# Tuning an antibody Fv against a helix-turn-helix regulator

The target is a bacterial helix-turn-helix transcriptional regulator, possibly just one domain of the full protein. The site combines a patch of beta strands with the neighbouring helices and loops, offering nonpolar side chains, a few charges and some exposed backbone.

Target sequence: MPATKSAYAQLEDVVGCKWSVSVLCAVAAGINRPGALERHIKGISTKVLSERLRKLTAFGLLAKHVFTELPPRTEYALTPNGLKLVSIIEQIKLLEGEIRSSETEMAALAARPQRQSTP

Starting Fv: VH: EVQLLESGGGLVQPGGSLRLSCAASGFTVRDNGMTWVRQAPGKGLEWVSSIRAYDGTTYYADSVKGRFTISRDNSKNTLYLQMNSLRAEDTAVYYCAKILKGVILGVLIDLWGRGTLVTVSS VL: DIQMTQSPSSLSASVGDRVTITCRASQSIKGYLNWYQQKPGKAPKLLIYAADVLQSGVPSRFSGSGSGTDFTLTISSLQPEDFATYYCQQDKTPSATFGQGTKLEIK

Structure prediction before any mutation:
């Protein structure tokens, strides 16, 4: 059943790839030229960044725009699906924060003095 | 706080000129697309003009091409709309608006100003 | 230019009603569709973008759907504060266009 690996398998691949989420979030923050992205995302090579941009564009999460100037300027923008994925990523960040708050509460409860009468 | 504050509206005769200003705070106008949208009294929203982030490419509605000029002064963090050869049908509240980062060619507005009224009347 | 047509132009509904507003584009805009809410005397505010993504702070009773040429905004249980005019707007092209608006009145 090859069709079952369609959109979900592709999205899982995108989210699971190193730096893909970083690229999407950087574009969402307005850092949308390849050179600026490379400087912003520490550790990414030019080759890997180019591959990520191509892949994200092919999946329909980014749109590539080439503007006529000298030299030509290339910029990437979020598509509607890219905007939707970024909103999901932001919800994941909020959930992570809620999980950390619960861990902080659990750590605080564990640090409270306990009665010595407990076994 | 992220804010947009329009000024420069008022009463002007047909054929006259008016310059609207929009002071932005909490973000940089150069780094965002910016747009003007107008609303005639009791009427719907009409897109007027946009200026793109960074390179400043401008776009105009057919109804205002050749008469209106959108511009920005990045040093003052201010958007402008120069309106020339004004007509009665240009009477509207003019909203300054910010385009969401990450959107280059579209007009996805995530922040609106309070608007400034322009009245073109004899 | 891409023309946006909203339906209905106005409607009246009671608190608690489910309300649906439609928007049709003259050609495919894929998912490049935004919804704005405007209360009397106020500036518009972004409600939904990318056809179905709620803007931060928008109540979950609002939802959007559609793709291509046909889009809907739904309010699942109308509240008194939802009295407003609603606009769809395409942003597939730099020459954005708004629908003519739908005025929602609360009975």
């Amino acid at each position: 059943m090859p069709a079952t690996k369609s959109a979900y398998a592709q999205l899982e691949d995108v989210v699971g790839c190193k730096w893909s989420v970083s690229v999407l979030c950087a574009v969402a923050a307005g850092i949308n030229r390849p050179g600026a992205l490379e400087r912003h995302i520490k550790g990414i090579s030019t080759k890997v960044l180019s591959e990520r941009l191509r892949k994200l564009t092919a999946f329909g999460l980014l749109a590539k725009h080439v503007f006529t100037e000298l030299p030509p300027r290339t910029e990437y923008a979020l598509t509607p699906n890219g905007l939707k994925l970024v909103s999901i990523i932001e919800q994941i960040k909020l959930l992570e924060g809620e999980i950390r708050s619960s861990e902080t509460e659990m750590a605080a409860l564990a640090a409270r003095p306990q009665r010595q009468s407990t076994p | 706080e992220v804010q947009l504050l329009e000024s420069g509206g008022g009463l002007v005769q047909p054929g006259g000129s008016l310059r609207l200003s929009c002071a932005a705070s909490g973000f940089t106008v150069r780094d965002n697309g910016m747009t003007w949208v107008r609303q005639a009294p009791g009427k719907g929203l009409e897109w007027v003009s946009s200026i793109r982030a960074y390179d400043g490419t401008t776009y105009y509605a057919d109804s205002v091409k050749g008469r209106f000029t959108i511009s920005r002064d990045n040093s003052k963090n201010t958007l402008y709309l120069q309106m020339n050869s004004l007509r009665a049908e240009d009477t509207a509240v003019y909203y300054c608006a910010k385009i969401l980062k990450g959107v280059i060619l579209g007009v996805l507005i995530d922040l609106w100003g309070r608007g400034t009224l322009v009245t073109v009347s004899s | 230019d891409i023309q946006m047509t909203q339906s209905p132009s106005s409607l009246s509904a009671s608190v608690g009603d489910r309300v649906t507003i439609t928007c049709r584009a003259s050609q495919s805009i894929k998912g490049y569709l935004n919804w704005y809410q405007q209360k009397p005397g106020k500036a518009p505010k972004l409600l939904i973008y990318a056809a179905d993504v709620l803007q931060s702070g928008v109540p979950s009773r609002f939802s959007g759907s559609g793709s291509g040429t046909d889009f809907t905004l739904t309010i699942s249980s109308l509240q008194p504060e939802d009295f407003a005019t609603y606009y769809c707007q395409q942003d597939k092209t730099p020459s954005a266009t708004f629908g003519q608006g739908t005025k929602l009145e609360i009975k």

Every structure and every verdict on binding here comes from computation, with no experiment behind it. Antibody residues carry H: for the heavy chain or L: for the light chain and are numbered sequentially along each chain, rather than by an antibody scheme. Target residues have no prefix.

In the starting model, the light chain lies against the helix bearing Pro80, Leu83 and Lys84. CDR-H3 stretches from Ala29 across the strands, and CDR-H2 meets Phe67 and Arg73. Each step mutates the current lead, meaning the best design so far, and is judged against it.

## The light chain and CDR-H3 around Pro80 and Leu78

Step 1 is L:Ala50Leu, in CDR-L2, where the alanine rests against Pro80. The mutation is predicted to impair binding severely. No reliable bound arrangement emerges, so there are no new contacts to inspect. A plausible reading is that a methyl group fits this close to the helix, while a branched leucine crowds it.

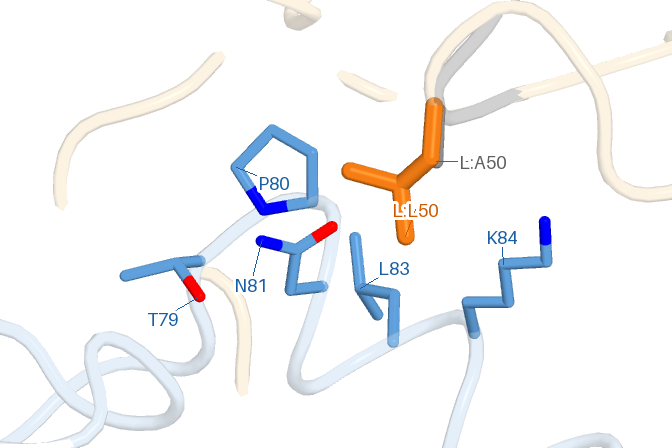
L:Ala50Leu is overlaid on the lead's pose near Pro80, Leu83 and Lys84, with the old side chain gray, the new one orange and target residues blue. Dashes in these pictures mark polar contacts in a single prediction; only those that persist from model to model count as bonds in the text.

Step 2, L:Tyr32Asn, replaces the CDR-L1 tyrosine that also leans on Pro80. The predicted effect is strongly negative, and the Fv can no longer be placed with confidence. Tyrosine often stacks well against proline, and a short amide probably cannot reproduce its particular fit.

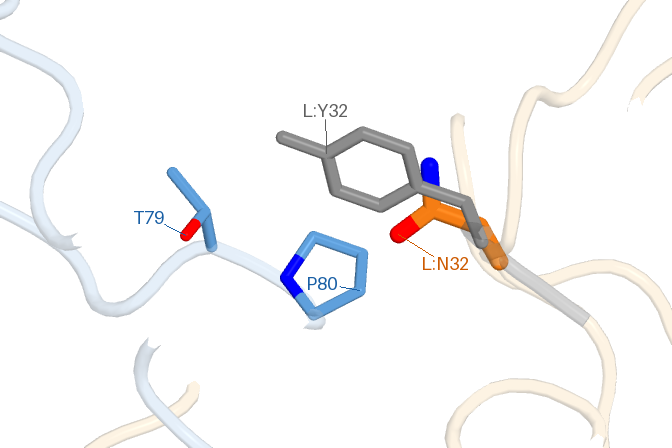
L:Tyr32Asn is shown beside Thr79 and Pro80.

Step 3 pairs H:Val103Pro with L:Tyr32Arg. The valine, in CDR-H3, only grazes Leu83, while the tyrosine lies on Pro80. Together they are predicted to impair binding greatly, leaving the docking uncertain. Proline could distort the loop and arginine could be a poor partner for Pro80, but this step cannot separate the two.

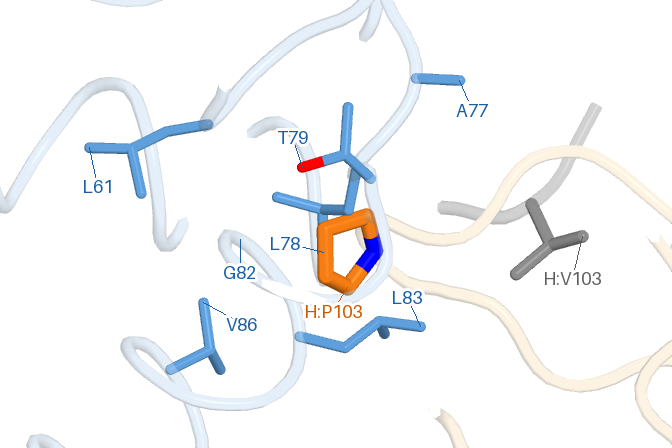
H:Val103Pro is superimposed on the lead's pose near Ala77, Leu78 and Leu83.

Step 4 combines H:Gly102Met and H:Val103Tyr. The glycine forms a backbone-to-backbone hydrogen bond with Leu78, next to the valine's faint contact with Leu83. The predicted effect is again strongly negative, with no trustworthy complex. Two bulky side chains may hold the loop away from the target's backbone, although neither can be blamed individually.

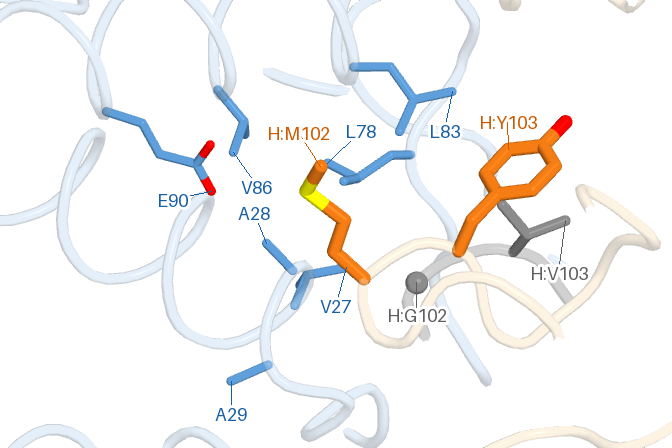
H:Gly102Met and H:Val103Tyr appear with Val27, Ala28, Leu78 and Leu83.

## CDR-H2 and CDR-L2

Step 5 makes H:Asp55Trp in CDR-H2, where the aspartate forms a salt bridge with Arg73. This is predicted to impair binding badly, and the model finds no convincing placement. Tryptophan adds bulk and removes the complementary charge. Since H:Arg52 also sits near Arg73, the aspartate may be easing repulsion between the two arginines as well.

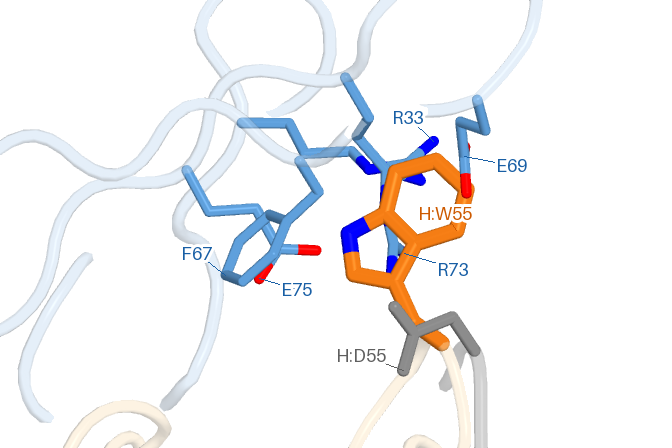
H:Asp55Trp is laid onto the lead's pose near Phe67, Arg73 and Glu75.

Step 6 returns to the alanine against Pro80 with L:Ala50Tyr. The predicted effect is large and negative, and the bound geometry is unresolved. An aliphatic and an aromatic replacement have now fared alike, which suggests that space is the limitation.

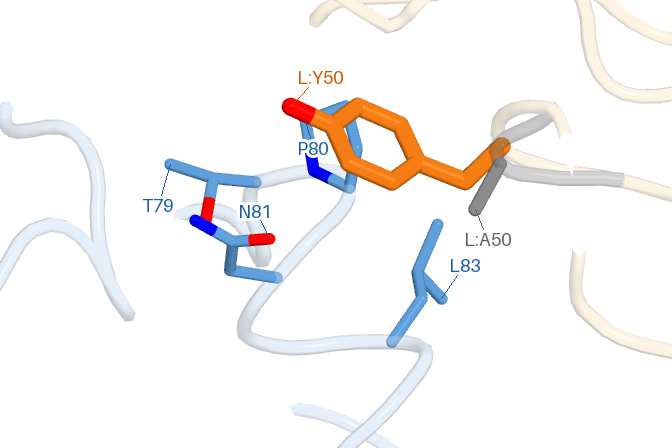
L:Ala50Tyr is overlaid on the lead's pose beside Pro80, Asn81 and Leu83.

In step 7, L:Asp52Ser changes the CDR-L2 aspartate that pairs with Lys84. It is predicted to impair binding sharply, without a dependable pose. Serine can form hydrogen bonds, but it is shorter and neutral, so loss of the salt bridge is the likely cause. The starting Fv remains the current lead.

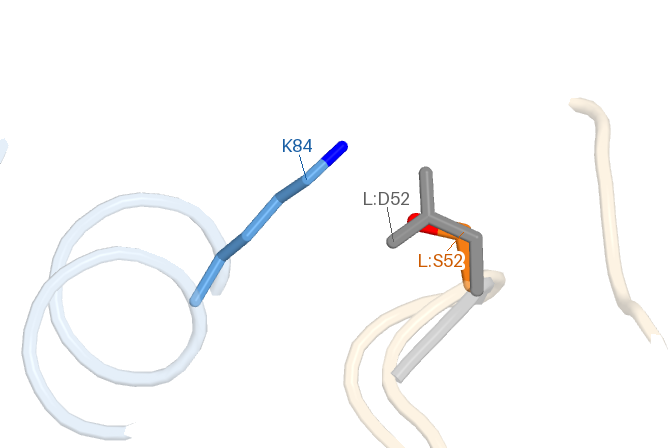
L:Asp52Ser is placed on the lead's pose opposite Lys84.

## Around Leu83 and Pro80

Step 8 is H:Val103Gln, changing only the valine that brushes Leu83. The mutation is predicted to improve binding and becomes part of the current lead. Glutamine itself makes just glancing contact with Leu78 and Leu83, but new packing appears elsewhere: H:Ile104 meets Tyr76, and L:Ala50 meets Leu83. Removing a beta-branched side chain may let the loop and its neighbours settle more closely, making the benefit largely indirect.

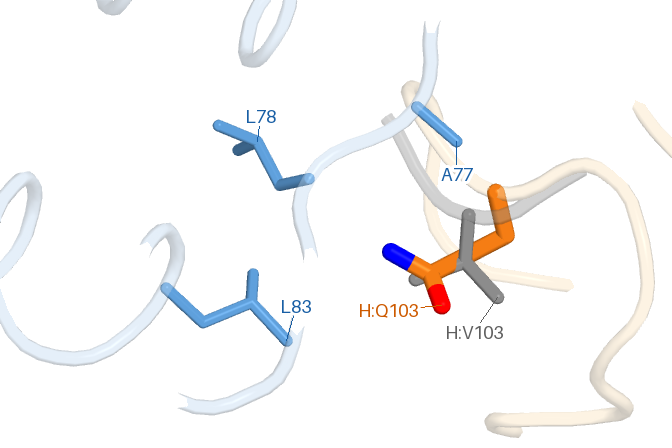
H:Val103Gln is shown with Ala77, Leu78 and Leu83.

Step 9, H:Leu100Arg, alters another CDR-H3 residue that scarcely reaches Leu83. The predicted effect is positive, and the arginine is carried forward alongside H:Gln103. It has no persistent contact with the target, so the contacts do not explain the gain.

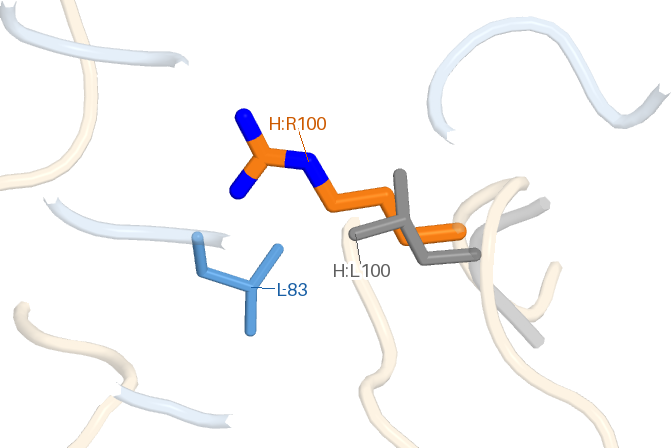
H:Leu100Arg is drawn together with Leu83.

Step 10 tries L:Tyr32Phe, removing just the hydroxyl from the ring on Pro80. This is predicted to impair binding severely, and no reliable complex results. An aromatic ring alone is apparently insufficient. The hydroxyl may provide a polar interaction or help orient the ring, though no hydrogen bond from it to the target is identified.

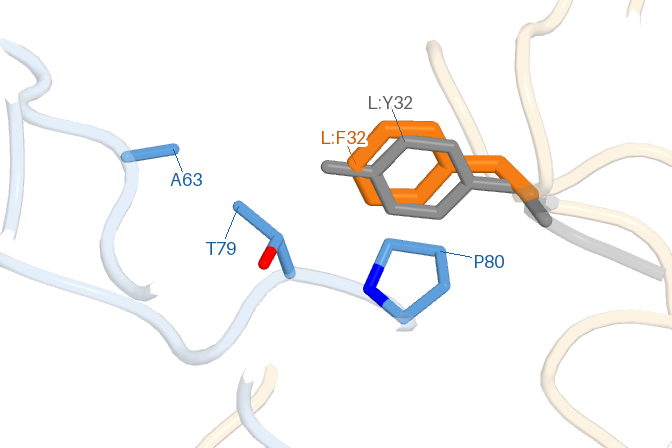
L:Tyr32Phe appears near Ala63, Thr79 and Pro80.

## The heavy chain along the strands

Step 11 brings together H:Tyr54Gly and H:Ile104Val. The CDR-H2 tyrosine only skims Gly30, while in the current lead the CDR-H3 isoleucine lies across His65, Phe67, Glu75, Tyr76 and Ala77. The pair is predicted to improve binding, and both mutations are kept.

H:Gly54 makes no lasting target contact, and H:Val104 retains all of the isoleucine's partners except Tyr76. A smaller branched side chain thus seems sufficient on the strands, and the tyrosine seems dispensable. The contacts show no clear source for the gain, and neither mutation can take the credit alone.

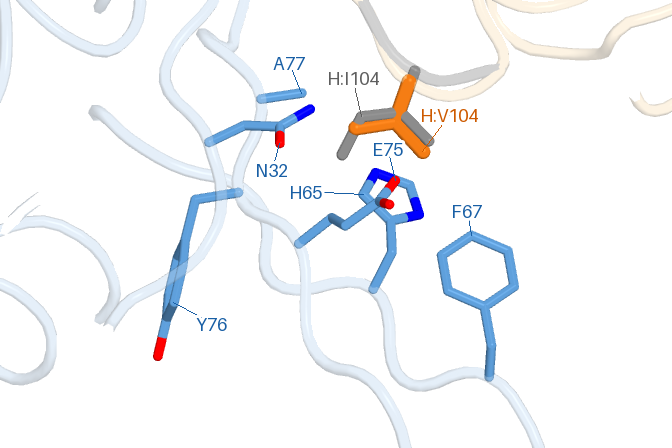
H:Ile104Val is shown among His65, Phe67, Glu75, Tyr76 and Ala77.

Step 12 is H:Gly102Leu, at the residue hydrogen-bonded to the backbone of Leu78. The predicted effect is strongly negative, leaving no credible placement. This time the glycine change stands alone. Leucine has the same backbone groups, so the likely problem is that its side chain blocks the close approach or disfavors a loop shape that glycine allows.

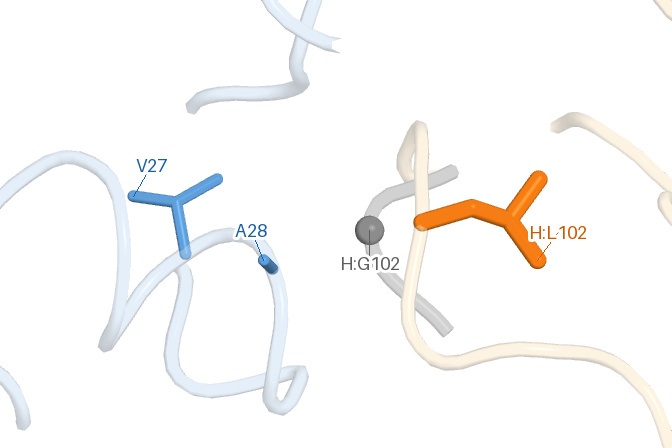
H:Gly102Leu is drawn next to Val27 and Ala28.

## The contacts at Ala29 and Pro80

Step 13 couples H:Lys101Trp with H:Gly102Ile. The lysine lies against Ala29 and Gly30, and the glycine supplies the bond to Leu78. The combination is predicted to impair binding greatly, with the pose left undetermined. Given step 12, losing glycine could be enough to account for this, so little can be concluded about tryptophan.

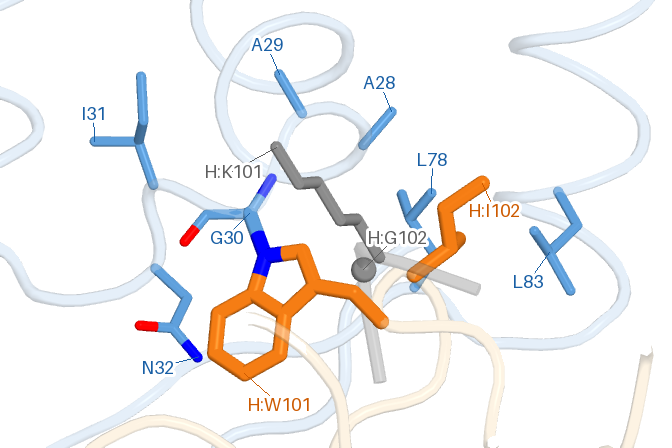
H:Lys101Trp and H:Gly102Ile appear with Ala28, Ala29, Gly30 and Leu78.

Step 14, L:Tyr32Pro, revisits the tyrosine on Pro80. Its predicted effect is heavily negative, and the model cannot confidently seat the Fv. Proline offers neither the aromatic ring nor the hydroxyl, and it may also bend CDR-L1.

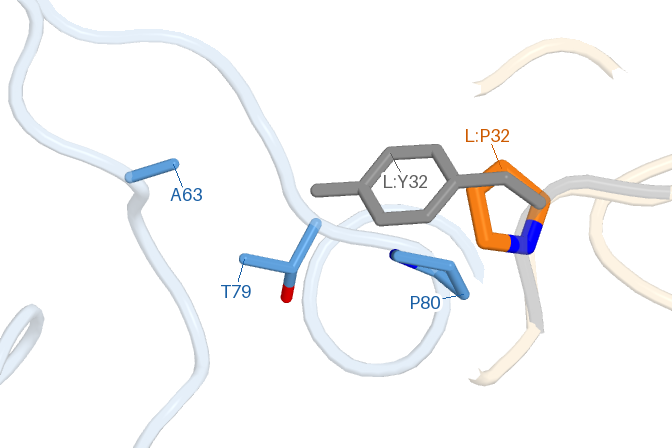
L:Tyr32Pro is superimposed on the lead's pose near Ala63, Thr79 and Pro80.

Step 15 makes H:Lys101Phe, replacing the lysine against Ala29 and Gly30. It is predicted to impair binding by a wide margin and is dropped. Phenylalanine still rests on Ala29 but loses Gly30. A flexible lysine may follow this helix end better than a rigid ring, and its charge may also matter, although it forms no salt bridge with the target.

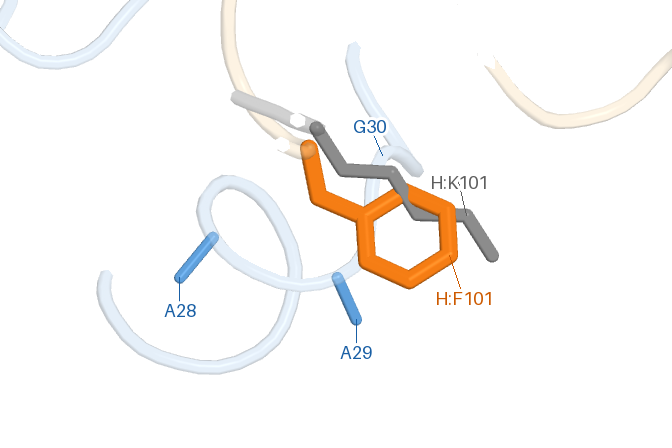
H:Lys101Phe is shown beside Ala28, Ala29 and Gly30.

## The interface as a whole

The best design is the lead from step 11, carrying H:Tyr54Gly, H:Leu100Arg, H:Val103Gln and H:Ile104Val with an unchanged light chain. It is predicted to bind far better than the starting Fv, though confidence in its modelled interface is only moderate.

Final Fv: VH: EVQLLESGGGLVQPGGSLRLSCAASGFTVRDNGMTWVRQAPGKGLEWVSSIRAGDGTTYYADSVKGRFTISRDNSKNTLYLQMNSLRAEDTAVYYCAKIRKGQVLGVLIDLWGRGTLVTVSS VL: DIQMTQSPSSLSASVGDRVTITCRASQSIKGYLNWYQQKPGKAPKLLIYAADVLQSGVPSRFSGSGSGTDFTLTISSLQPEDFATYYCQQDKTPSATFGQGTKLEIK

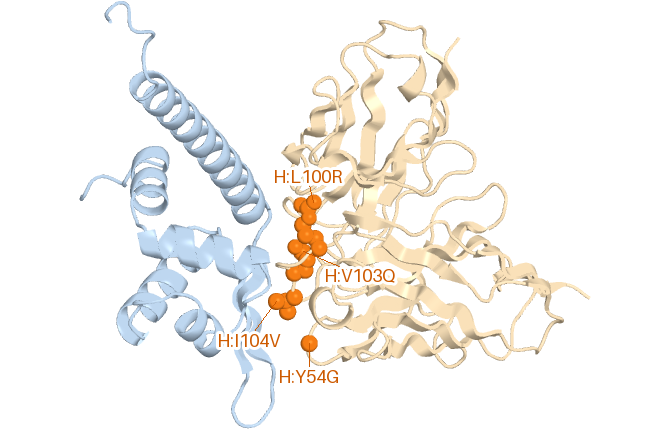
The whole final complex shows the target in pale blue and the Fv in pale orange, with side chains that differ from the start as orange spheres.

For this target, the predictions favor acidic partners for two basic residues: H:Asp55 for Arg73 and L:Asp52 for Lys84. Around Pro80 they favor L:Tyr32, hydroxyl included, and the small L:Ala50. In CDR-H3 they favor H:Gly102 for the backbone bond to Leu78, the flexible H:Lys101 over Ala29 and Gly30, and a compact hydrophobic residue such as H:Val104 on the strands. H:Arg52, H:Leu105, L:Tyr49 and L:Val53 add packing, but their preferences are untested.

The predicted gains all involve swapping large or nonpolar residues that hardly engage the target for polar ones or glycine, so such marginal positions look the best places to explore. The changes to avoid are adding bulk at L:Ala50 or H:Gly102, putting an aromatic ring at H:Lys101, removing either salt bridge, and replacing L:Tyr32, even with phenylalanine.